Client: The target is a KTSC domain-containing protein from the Brucella/Ochrobactrum group, possibly just one domain of it, and the binder is a nanobody.

Target sequence: MTMETQVVSMEDNEAYSVQFFDDAGTAVSVYFQNPQHVHLSTADAVNEATARMLRLLKGACGQNIVERLEG

Starting nanobody: DVQLVESGGGLVQPGGSLRLSCAASGFISSLSSMGWFRQAPGKEREFIGAIVLSIGEPFYAVSEKGRFTISRDNSKNTLYLQMNSLRPEDTAVYYCAASRTLFFKASEMDYWGQGTLVTVSS

Here is the predicted structure of the unmutated complex.
């Protein structure tokens, strides 16, 4: 399995979008606000997007999995 | 369907500036993004930047930031690429592309122009 990423930023670093692609046709984009206008390296942006994605998935999977199993 | 036509390419000296245009026509209401790519001889097509049409703000590949600016006109059917401080390494065919999605990888673009050649001579 091969994973590719593409990191883009809005002008003045107001926001970033990190896009993840696998070789099976799955794509995910993680958009996040950057109100401090901090320049992020590619690696830093990927790490931040990954952390945000994991937090969202942990919340969603915990809630959704419990509800589905009980239904 | 959607048609994209680039213009404004040509020969420019190092240090010069050039503005490319991309006119979109057809079923443009289906589009979510429009952007610019380039392909130098012997290289893969490289993403430069795009505008998310619902927001109207451009996003740039972090590697291309600084010399290139993307904008559009008030009619929102013409996309521009302003290129400043051009170098011989910028010599490439420049493509306008559009997508019904917000993904900016070349394989995710739904429509492509035929390209316009920019040559930066040294």
């Amino acid at each position: 399995m091969t994973m590719e990423t593409q990191v883009v930023s809005m002008e003045d670093n107001e926001a970033y979008s990190v896009q993840f692609f696998d070789d099976a046709g799955t794509a995910v984009s993680v958009y996040f606000q950057n109100p401090q206008h901090v320049h992020l390296s590619t690696a830093d942006a990927v790490n931040e997007a990954t952390a945000r994605m994991l937090r969202l998935l942990k919340g969603a999977c915990g809630q959704n999995i419990v509800e589905r199993l009980e239904g | 369907d959607v048609q994209l036509v680039e213009s404004g390419g040509g020969l420019v000296q190092p240090g010069g500036s050039l503005r490319l245009s991309c006119a979109a026509s057809g079923f443009i209401s289906s589009l979510s993004s429009m952007g610019w790519f380039r392909q130098a001889p012997g290289k893969e097509r490289e993403f430069i930047g795009a505008i998310v049409l619902s927001i109207g703000e451009p996003f740039y590949a972090v590697s291309e930031k600084g010399r290139f600016t993307i904008s559009r006109d008030n009619s929102k059917n013409t996309l521009y690429l302003q290129m400043n401080s051009l170098r011989p390494e910028d010599t490439a065919v420049y493509y306008c592309a559009a997508s019904r999605t917000l993904f900016f990888k070349a394989s995710e673009m739904d429509y492509w122009g035929q390209g316009t050649l920019v040559t930066v001579s040294s």

How does the starting design sit?

Consultant: Every structure and change in binding here is computed from a model of the interface, not measured. Numbering runs sequentially along each chain, without an antibody scheme.

The binder's framework residues Y60 and V62 pair backbone to backbone with target strand residues S9 and V7, while framework F47 rests on target Q6 and V8. In CDR2, E57 touches target M10, and F59 covers target V8, S9, M10 and Y31. CDR3 lies across the strands around target Q19 and F21.

Client: What happens with F104T and K105W together in CDR3?

Consultant: This design is a poorer predicted binder than the start, which remains our reference, the best design so far. Binder F104 touches target V8 and makes a backbone hydrogen bond to Q19. Binder K105 forms a salt bridge with target E4, makes a backbone hydrogen bond to Q6 and leans on F21. The variant has no reliable pose. Losing the ring or the charge could matter, but their effects cannot be separated.

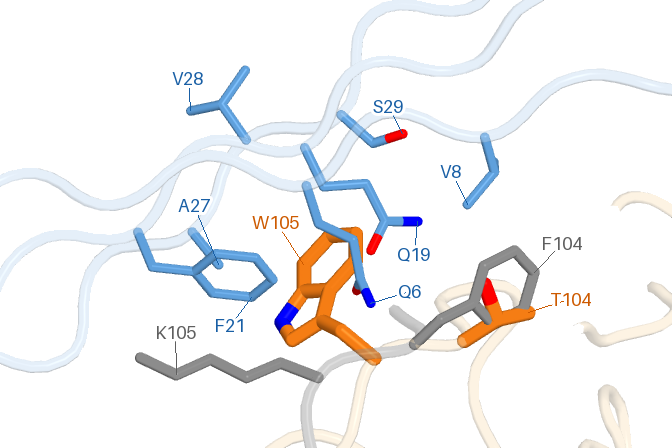
F104T and K105W are laid onto the reference pose near target V8, Q19 and F21, with old side chains gray, new ones orange and target residues blue. Throughout, dashed lines are the polar contacts of just the one model drawn; the text counts only contacts that most of the models share.

Client: And F103D, in the same loop?

Consultant: That edit is expected to reduce affinity. Binder F103 lies against target Q19, F21, A27, V28 and S29, whereas the aspartate variant cannot be placed with confidence. A short, charged side chain probably suits this uncharged patch poorly.

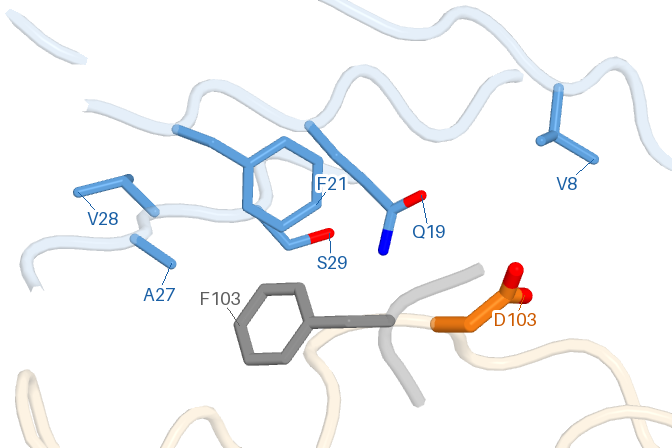
F103D is shown with target Q19, F21, A27, V28 and S29.

Client: What about E57K in CDR2?

Consultant: E57K is predicted to be helpful, and this design becomes the reference. Both side chains touch target M10, and neighboring binder P58 gains a backbone-to-backbone hydrogen bond with target E11. With the target's acidic E11 and E14 nearby, trading a negative charge for a positive one plausibly turns repulsion into attraction.

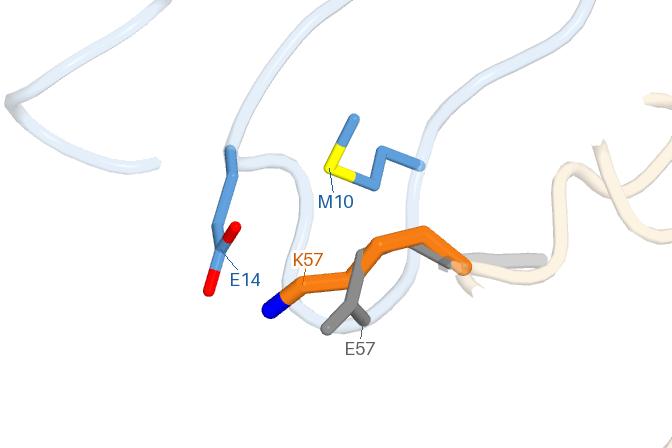
E57K appears beside target M10 and E14.

Client: How does F104D fare on that reference?

Consultant: It is a far poorer predicted binder. The reference's F104 meets target V8 and bonds through its backbone to Q19; with aspartate, the pose is uncertain. Putting a charge against a hydrophobic valine is probably costly, since it must shed water without finding a partner.

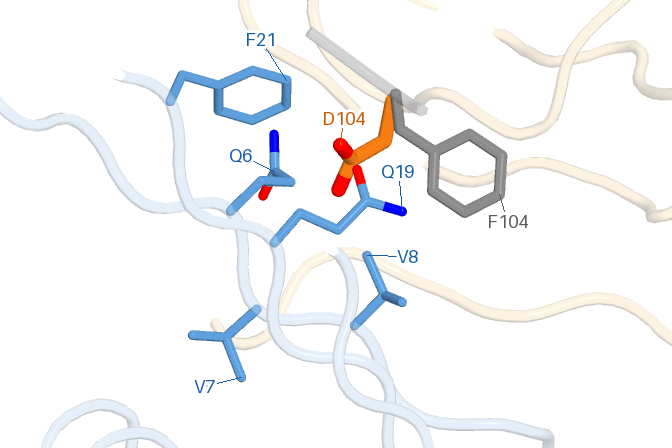
F104D is laid onto the reference pose near target V8, Q19 and F21.

Client: What does K57Q do?

Consultant: It is predicted to be harmful, so lysine stays. Glutamine still touches target M10. Elsewhere, binder K105 gains a backbone hydrogen bond to target Q6, but binder F47 and P58 lose their packing against target Q6 and E11, respectively. Since lysine outranks both glutamate and neutral glutamine, the positive charge itself seems useful.

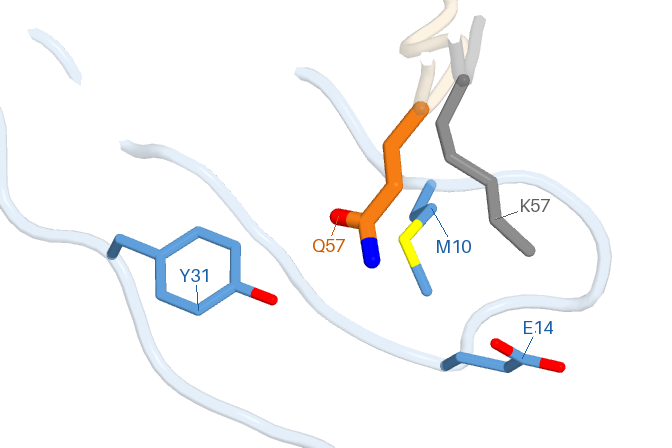
K57Q is shown with target M10, E14 and Y31.

Client: Back in CDR3, what about F103G?

Consultant: Expect a large reduction in predicted affinity. Glycine removes the ring that covers the target patch around F21 and A27, and no dependable pose emerges. Lost packing and a floppier loop could both contribute.

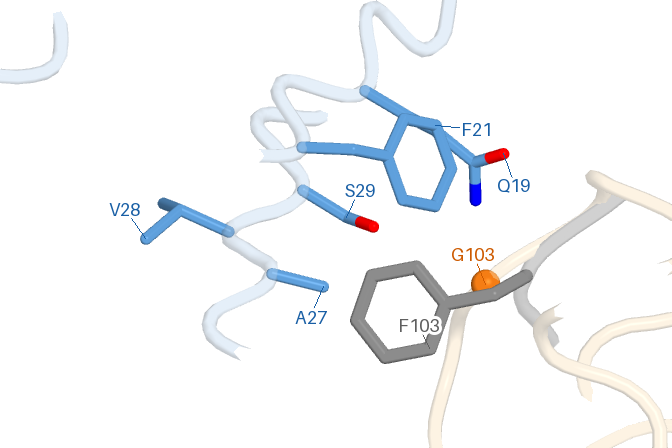
F103G is shown against target Q19, F21, A27, V28 and S29.

Client: And F103S?

Consultant: This design is a much poorer predicted binder than the reference. Its placement is also unresolved, so its contacts are unknown. A small, polar serine presumably cannot cover the surface that phenylalanine spans between target Q19 and S29.

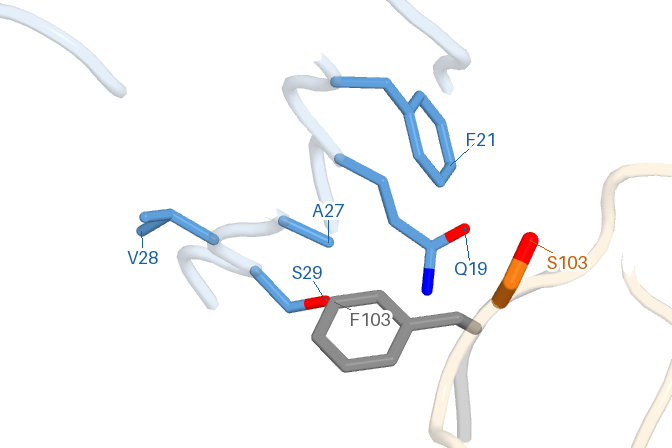
F103S appears with target Q19, F21, A27, V28 and S29.

Client: What comes of P58A in CDR2?

Consultant: P58A is expected to enhance affinity greatly, and it joins E57K in the reference. Proline touches target loop residue E11 and shares a backbone-to-backbone hydrogen bond with it. Alanine keeps that bond and adds another from its backbone to E11, while binder K57 now packs against E11 and forms a salt bridge with it. Unlike proline, alanine has a backbone NH to donate, which may help hold the glutamate where the lysine can reach it.

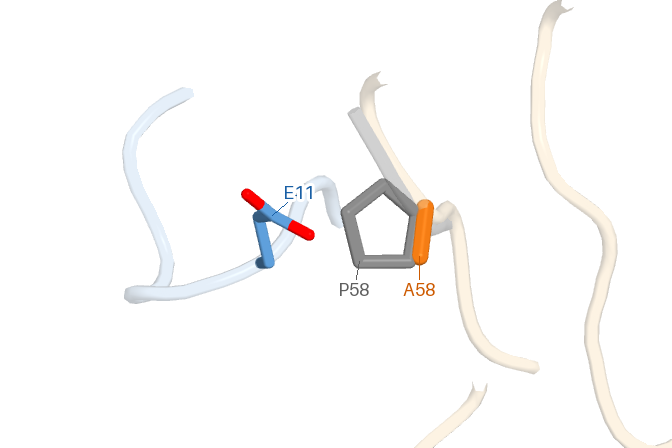
P58A is shown next to target E11.

Client: Next door, how does F59N do?

Consultant: The edit is predicted to be harmful. In the reference, binder F59 contacts target V8, M10 and Y31; asparagine keeps V8 and M10 but loses Y31. Binder K57 gains a salt bridge with target E14, apparently too little to make up for the ring on this hydrophobic patch.

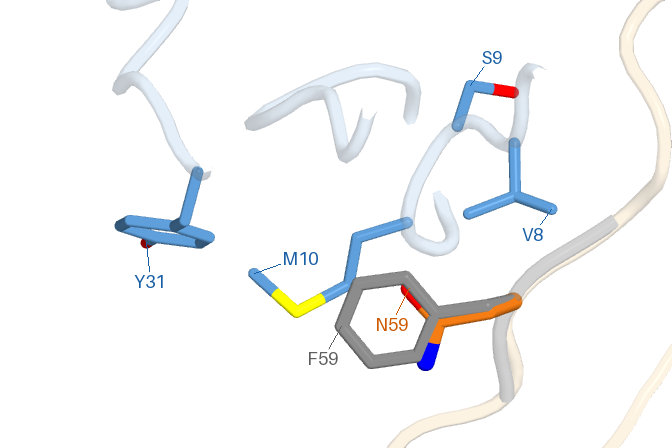
F59N is shown among target V8, S9, M10 and Y31.

Client: What about F103H?

Consultant: Histidine makes a far poorer predicted binder. It still touches target F21 and A27, but gives up phenylalanine's contacts with Q19, V28 and S29. A ring alone seems insufficient, and phenylalanine's size and hydrophobicity probably matter too.

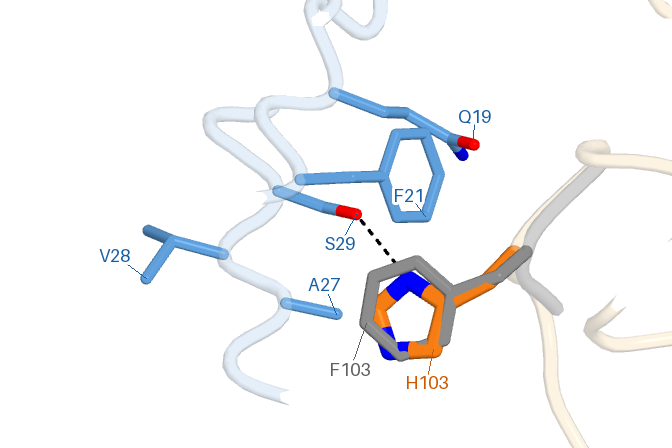
F103H is drawn with target Q19, F21, A27, V28 and S29.

Client: And L102N with E108Y, both in CDR3?

Consultant: Together they give a better predicted binder, and both enter the reference. Binder position 102 keeps its backbone hydrogen bond to target Q19. At binder position 108, glutamate touches only target F21, while tyrosine also reaches A27. Binder F104 additionally gains packing against target Q19. The tyrosine's broader coverage is a plausible explanation, but neither edit appears alone, so the credit belongs to the pair.

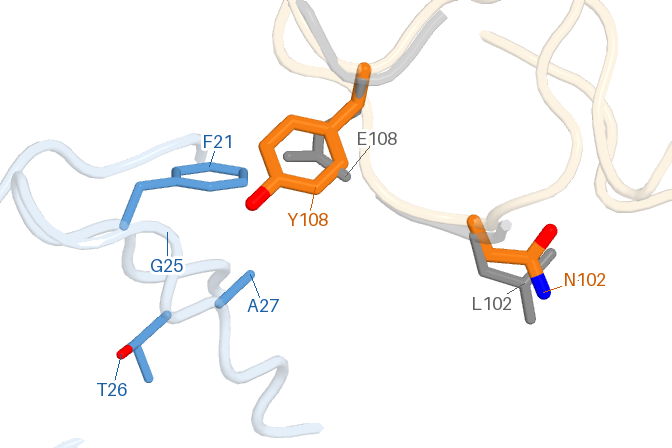
L102N and E108Y are shown with target F21, G25, T26 and A27.

Client: How about I28T in CDR1 combined with K105P?

Consultant: That combination is expected to reduce affinity. Binder position 28 has no persistent target contact with either side chain. At position 105, proline still meets target F21 but loses lysine's salt bridge with target E4. That loss may explain the result, though an altered loop shape or an indirect effect of I28T remains possible.

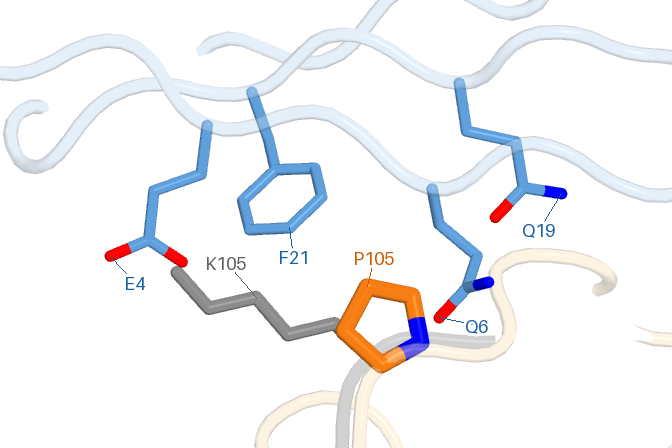
K105P is shown near target E4, Q6, Q19 and F21.

Client: What does N102S change?

Consultant: It is predicted to be harmless, ranking about level with the reference, which keeps N102. Asparagine and serine make the same backbone hydrogen bond to target Q19, so the side chain probably matters little.

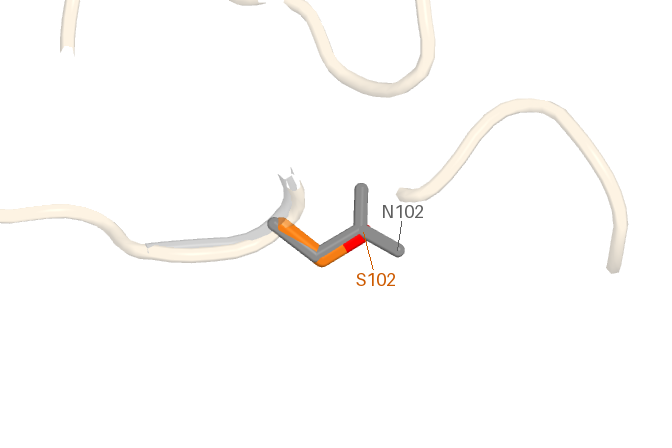
N102S is shown with no target residue close enough to draw.

Client: And A58P on this reference?

Consultant: Restoring proline is predicted to be very harmful. The backbone-to-backbone bond and packing with target E11 survive, but alanine's additional hydrogen bond disappears, as do binder K57's packing and salt bridge with E11. Binder F59 picks up target S9, apparently without compensating. This mirrors P58A and supports the idea that the free backbone NH matters.

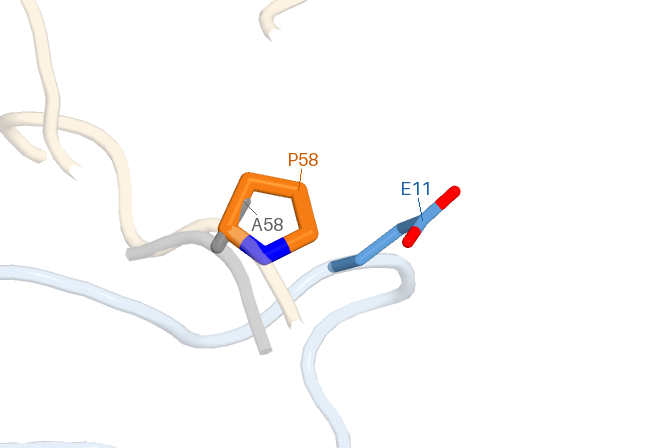
A58P appears beside target E11.

Client: What about N102D?

Consultant: Affinity is expected to stay about the same, and the reference is unchanged. Aspartate retains the backbone hydrogen bond to target Q19. Its charge is probably tolerated here, unlike at binder positions 103 and 104, because this side chain stays clear of the target.

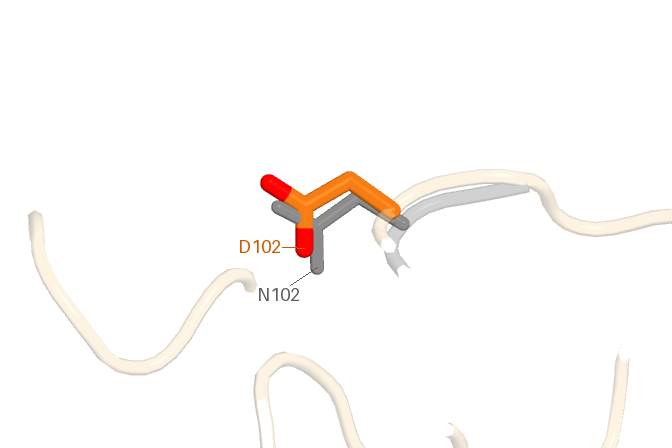
N102D is shown without target residues, as none lies near enough to draw.

Client: How does F59Q compare?

Consultant: It yields a poorer predicted binder. Like asparagine, glutamine holds on to target V8 and M10 but misses Y31, and here binder K57 also loses its packing and salt bridge with target E11. Lengthening a polar side chain does not seem to replace the flat, hydrophobic ring.

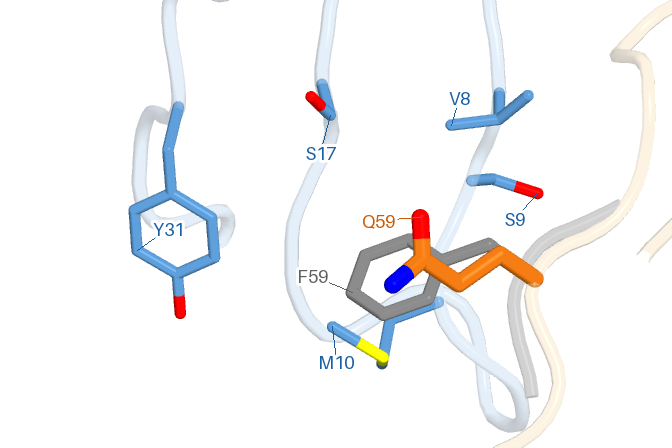
F59Q is shown with target V8, S9, M10, S17 and Y31.

Client: And F103P?

Consultant: That edit is expected to reduce affinity sharply. Of the target patch under binder F103, proline touches only F21. Binder F59 gains contacts with target S9 and S17, but the lost CDR3 packing probably outweighs them, and proline may also distort the loop.

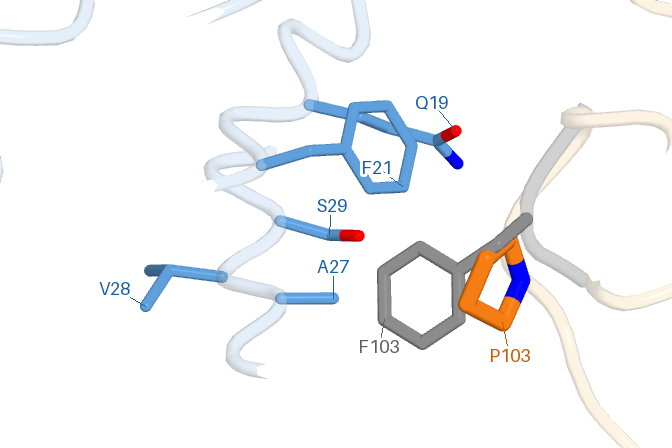
F103P is shown against target Q19, F21, A27, V28 and S29.

Client: Which design comes out best overall?

Consultant: The one carrying E57K, P58A, L102N and E108Y. It is a far better predicted binder than the start, with a confidently modelled interface.

Its sequence: DVQLVESGGGLVQPGGSLRLSCAASGFISSLSSMGWFRQAPGKEREFIGAIVLSIGKAFYAVSEKGRFTISRDNSKNTLYLQMNSLRPEDTAVYYCAASRTNFFKASYMDYWGQGTLVTVSS

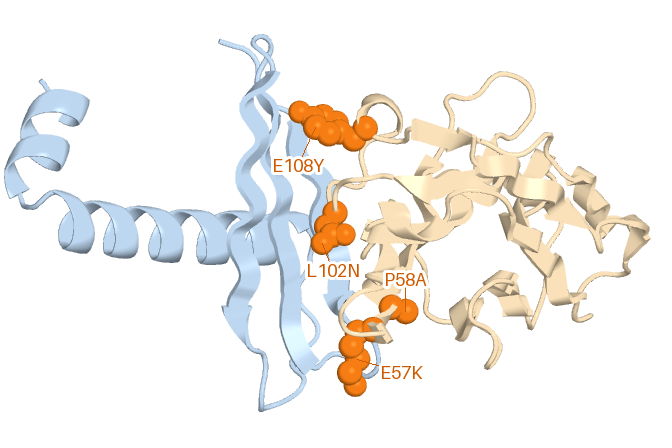
The whole final complex shows the target in pale blue and the binder in pale orange, with side chains that differ from the start as orange spheres.

Client: So what does this target want from a binder?

Consultant: The predictions favor hydrophobic rings on its strands: binder F103 over the patch around target F21 and A27, F104 against target V8 and Q19, and F59 against target V8, M10 and Y31. Near target E11, they favor a positive lysine at binder position 57 and alanine, with its free backbone NH, at 58.

Binder Y108 beside target F21 and A27, and binder K105 opposite target E4, also look favorable, though that evidence comes from paired edits. Framework F47, Y60 and V62 line the target strand from Q6 to S9, but no edit tests them. Binder position 102 accepts asparagine, serine or aspartate about equally.

The predictions argue against proline at binder position 58, glutamate or glutamine at 57, and smaller or more polar replacements for the phenylalanines at 59, 103 and 104.